Mutations in a minibinder against a Rhodotorula Asp/Glu/hydantoin racemase

The binder covered a mostly helical surface of the Asp/Glu/hydantoin racemase from Rhodotorula, where aromatic and aliphatic side chains lay among charged and polar ones. All structures and effects on binding described here were computed, and none was measured.

Target sequence: MGSNILVINPNSTRAITDGLRDALEPYRAHDVALSYYTAPSHAPTGIRDFRTGIMTAAICFSDLDGTGALERHDGFLICCFTDHPLQHMIREHLGPTSHKPCIGMFEAGVSKALMLSRKFGVLSTGTGSKPLLSKGVMNFLGAASSDRWAGGITSGISIEELREPGARVEVERRMRETAAQVARNGADCIIMGCAGMAGMEPLVREGVREAGLPDVRVVDAAVAGLAMLVGMVQTDRPRS

Starting binder, 73 residues: MDEYDLDDPDDALRYARREFERWLEENGVDEGDPEALKTMAAFFMAALYMARYSGHRELSAAAHEIYREVKRR

Binder helix 2 lay against target F50, I54, A58, F61, P85 and M89. Helix 1 reached target F50, R51 and I54, while helix 3 met target F61, D65, E92 and H93. All mutations were in the binder, as are all residues below that are not assigned to the target.

The variant with Y15F and H64D was predicted to bind about as tightly as the starting design. F15 kept the tyrosine's packing against target F50, R51 and I54, suggesting that the hydroxyl was dispensable. In helix 3, D64 lost contact with target E92 but still hydrogen-bonded to target H93. Neither mutation was kept.

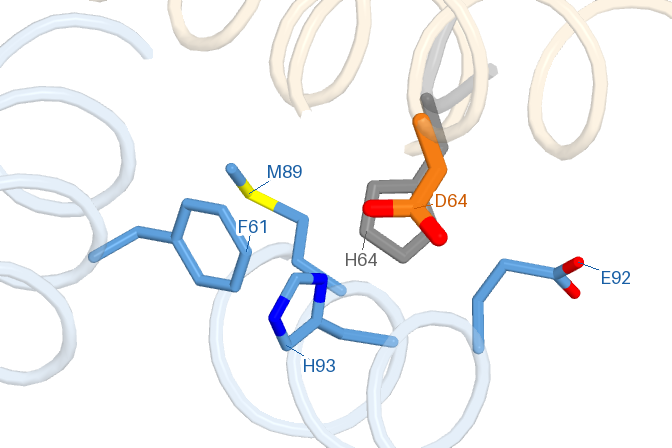
H64D near target F61, M89, E92 and H93, with the old side chain gray, the new one orange and target residues blue. Throughout, dashed lines are the polar contacts of just the one model drawn; the text follows the consensus of the predictions, so the two can differ.

The loop mutations M1R and R52F left predicted binding essentially unchanged. Position 1 made no lasting contact in either form. F52 removed a positive charge near target K135 but found no steady partner, so any relief of repulsion seemed to matter little. The starting design was retained.

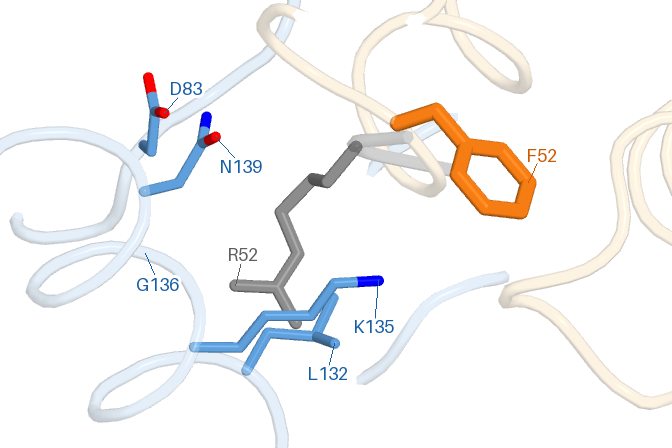
R52F near target L132, K135 and N139.

With M1I and A46V, the binder was predicted to bind more weakly, and both were dropped. A46 had sat against target I54, P85 and M89, where a branched valine may not fit. The variant could not be placed reliably on the target, so no new contacts were available to support this inference.

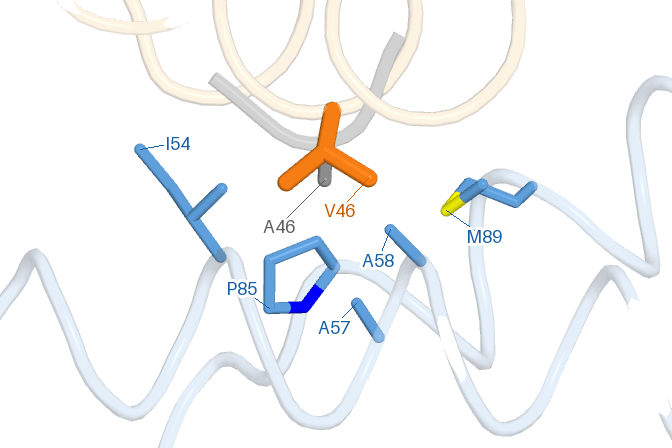
A46V among target I54, A58, P85 and M89.

Combining L6M with K71N made no appreciable difference to predicted binding, and neither was adopted. M6, in a loop, touched target F50 as leucine had. N71 replaced the salt bridge from helix 3 to target D65 with a hydrogen bond, suggesting that a neutral polar partner could suffice there.

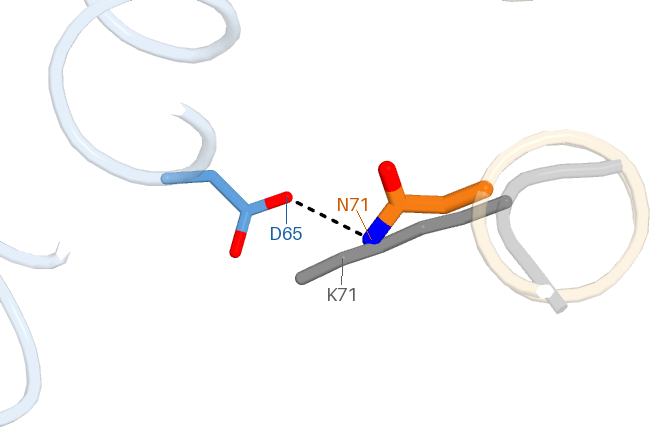
K71N beside target D65.

The variant carrying F43I and A51S was predicted to bind more tightly and became the best design so far. In helix 2, I43 kept the phenylalanine's contacts with target I54 and A58 and added target M55, while loop residue S51 gave up a marginal contact with target F50. M50 also gained packing against target I54, and R52 against target N139. The smaller side chain at 43 may have let the helix settle better, although neither mutation was tested alone.

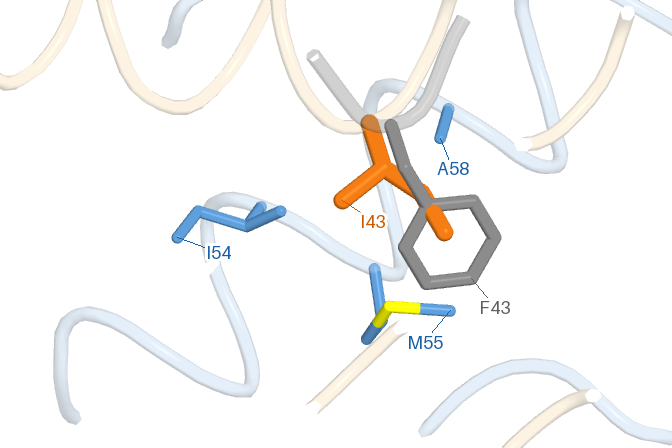
F43I against target I54, M55 and A58.

Adding E19D and A46S to this design gave a variant predicted to bind far more weakly, which was discarded. No reliable bound arrangement emerged. The shorter aspartate may have reached target R51 poorly from helix 1, and serine may have buried an unpaired hydroxyl among target I54, P85 and M89.

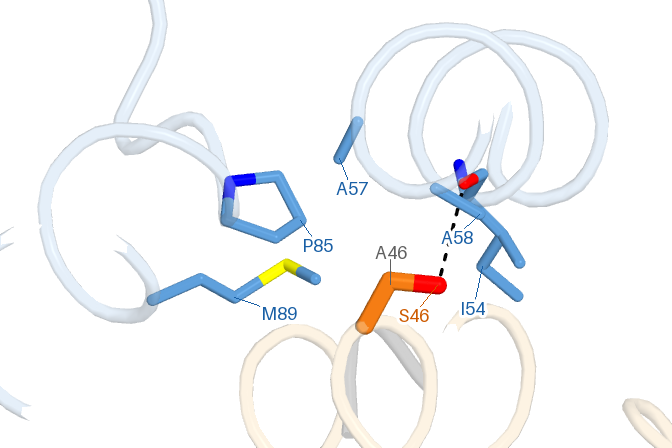
A46S among target I54, A58, P85 and M89.

Y67Q with K71Y was predicted to bind much more weakly than the best design so far and was rejected. Y67 had packed against target F61 and D65 and hydrogen-bonded to the latter, whereas Q67 held no steady contact. Y71 reached target F61 but gave up the salt bridge. Target D65 thus lost both polar partners, a plausible cause of the decline.

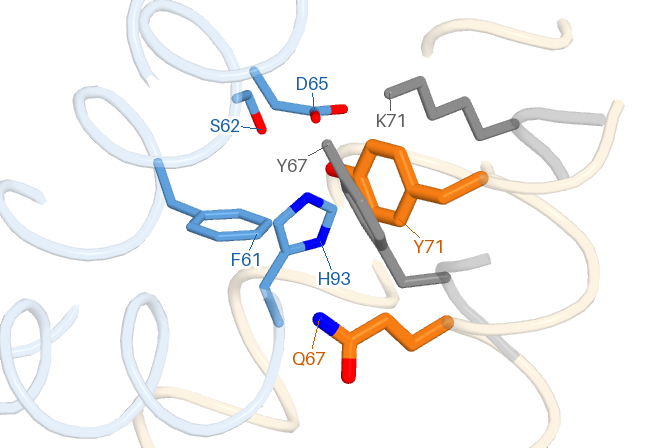
Y67Q and K71Y near target F61, S62, D65 and H93.

A variant with M50Y and H64E was predicted to bind more weakly and was not kept. In helix 2, Y50 preserved the methionine's contacts and added target L132. E64 retained the hydrogen bond to target H93 but brought a negative charge close to target E92. Either that repulsion or the rigid ring at 50 could have outweighed the added packing.

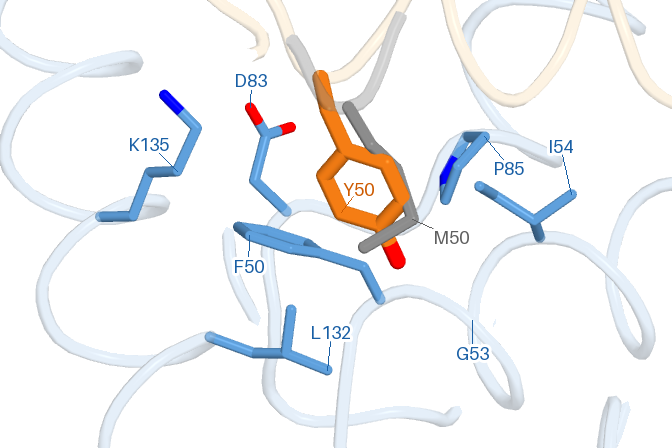
M50Y among target F50, G53, I54, P85, L132 and K135.

With A42K and K71N, the binder was predicted to bind far more weakly, and the pair was dropped. K42 extended from helix 2 beyond target A58 to target F61 and S62, hydrogen-bonding to the serine, while N71 again traded its salt bridge for a hydrogen bond. Since K71N had been tolerated in another background, the likelier cost was partial burial of the lysine's charge at 42.

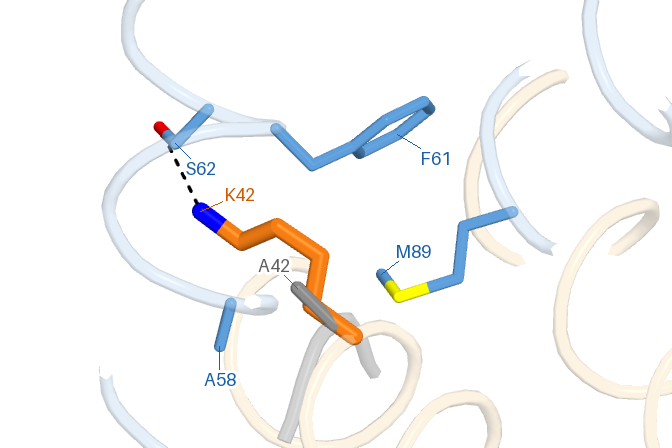
A42K near target A58, F61, S62 and M89.

A61H and Y67R, both in helix 3, gave a variant predicted to bind more weakly, which was set aside. H61 lost the alanine's faint contact with target E92. R67 packed against target F61, formed a salt bridge with target D65 and hydrogen-bonded to target H93. However, H64 lost its contacts with target E92 and H93, so the new interactions may have come at the expense of existing ones.

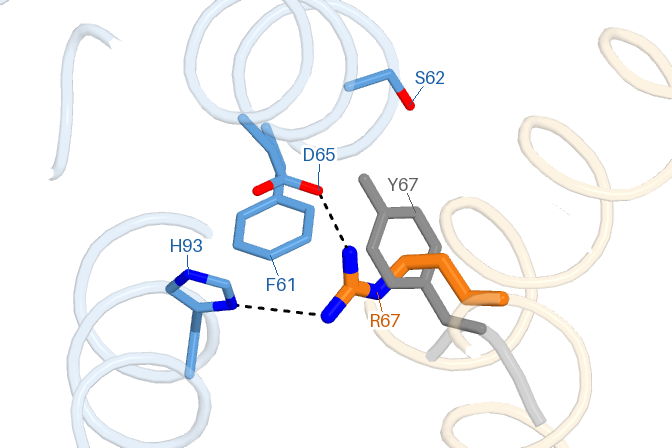
Y67R near target F61, D65 and H93.

The L6Y and H64R variant was predicted to bind more weakly and was not pursued. Y6 still touched target F50. R64 formed a salt bridge with target E92, but both it and R68 lost their links to target H93. An exposed charge pair may have been poor compensation for those hydrogen bonds.

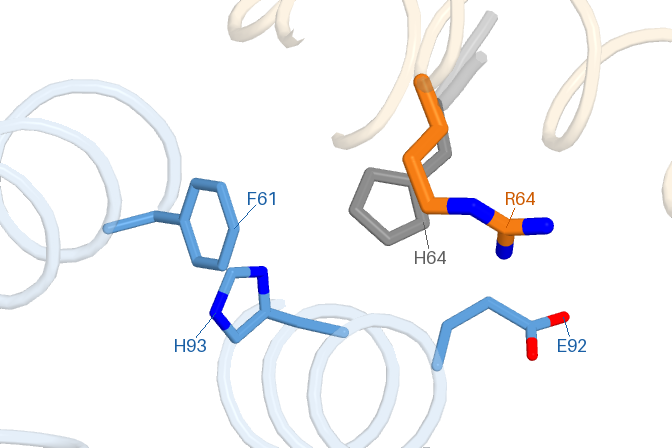
H64R near target F61, E92 and H93.

When M45V was paired with Y67F, the binder was predicted to bind more weakly, and neither was retained. The shorter V45, in helix 2, reached target M89 but no longer target F61. F67 stayed against target F61 but lacked the hydroxyl that had bonded to target D65. Either loss could have contributed.

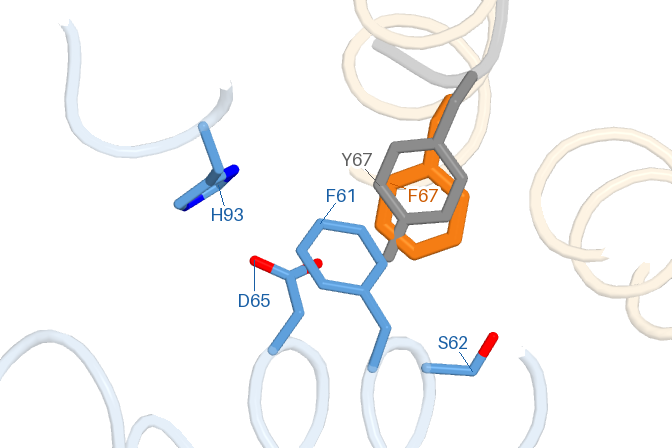
Y67F near target F61, D65 and H93.

With D33S and A42L, the binder was predicted to bind more tightly, and both joined F43I and A51S in the best design so far. Loop position 33 had no steady contact before or after. Where alanine had touched only target A58, L42 also reached target F61, S62 and M89, although M45 left target F61 and R52 left target N139. Leucine probably filled nonpolar space without the charge that lysine had brought, but an effect of D33S could not be excluded.

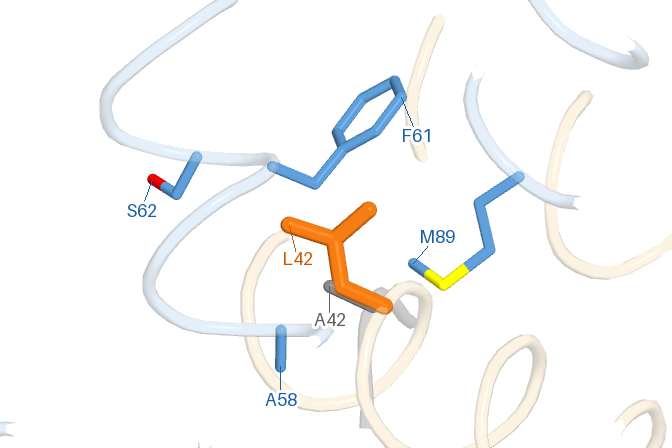
A42L against target A58, F61, S62 and M89.

Introducing L42F and M50K into that design produced a variant predicted to bind far more weakly, which was rejected. F42 met the same residues as leucine. K50 lost packing against target L132 and a backbone hydrogen bond to target K135, and hydrogen bonds to target E92 and H93 disappeared elsewhere. A charge among target F50, I54 and P85 was probably costly, though crowding by F42 was also possible.

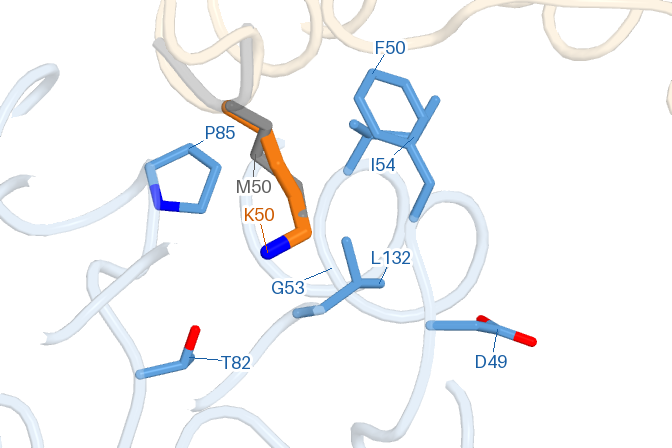
M50K among target F50, G53, I54, P85 and L132.

The variant with L42I and Y67W was predicted to bind much more weakly and was discarded. I42 no longer reached target M89, perhaps because isoleucine branches closer to the backbone. W67 packed against target F61, D65 and H93 but lost the hydrogen bond to the aspartate. Contacts from W23, A47 and Y49 also lapsed, suggesting a wider disturbance of the fit.

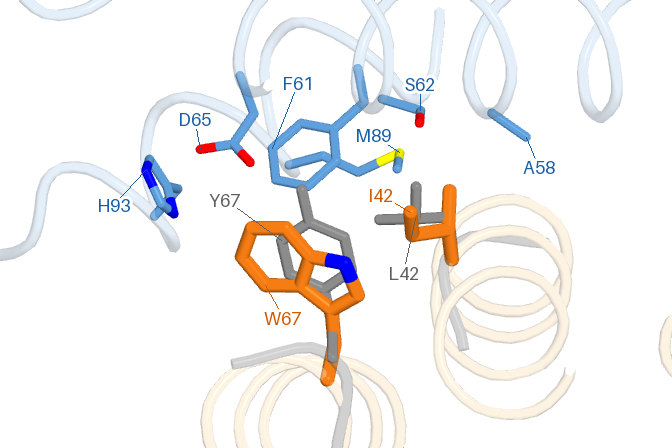
L42I and Y67W near target A58, F61, D65, M89 and H93.

Y15W together with R68F was predicted to bind more weakly, and neither was kept. W15 retained target F50 but lost target R51 and I54, possibly because its larger ring fitted poorly. F68 replaced a glancing contact from helix 3 with packing against target F61, D65 and H93. Elsewhere, Y4 and L6 gained packing, but W23 left target M55 and hydrogen bonds to target K135 and E92 were lost.

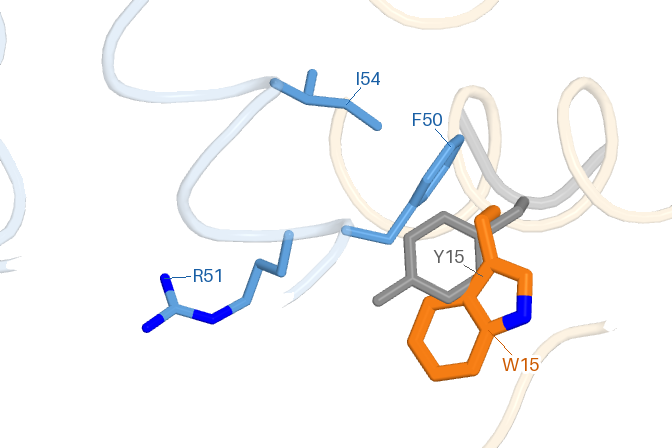
Y15W near target F50, R51 and I54.

The best design overall carried D33S, A42L, F43I and A51S. It had a confidently modelled interface and was predicted to bind far more tightly than the starting design.

Final sequence: MDEYDLDDPDDALRYARREFERWLEENGVDEGSPEALKTMALIFMAALYMSRYSGHRELSAAAHEIYREVKRR

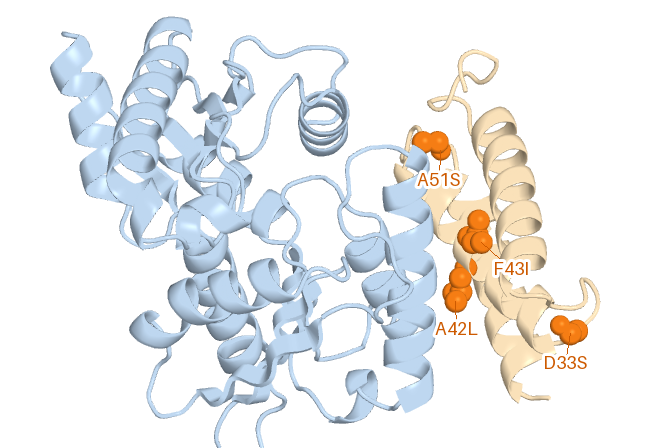
The final complex, with the target pale blue, the binder pale orange and the side chains changed from the start shown as orange spheres.

Against this target, the predictions favored a closely fitted nonpolar face on helix 2: leucine at 42 reaching target F61 and M89, isoleucine at 43 beside target M55, a small alanine at 46 against target I54 and P85, and a flexible methionine at 50 spanning target F50, I54 and L132. Around this face, they favored tyrosine or phenylalanine at 15, a hydrogen-bond partner for target H93 such as histidine at 64, and tyrosine at 67, with its ring on target F61 and its hydroxyl on target D65, supported by a polar residue at 71.

Because mutations came in pairs, these individual preferences remained inferences. With that caveat, the predictions argued against lysine at 42 or 50, a larger or polar residue at 46, tryptophan at 15, long charged side chains at 64, and replacing Y67, even where the substitute added contacts.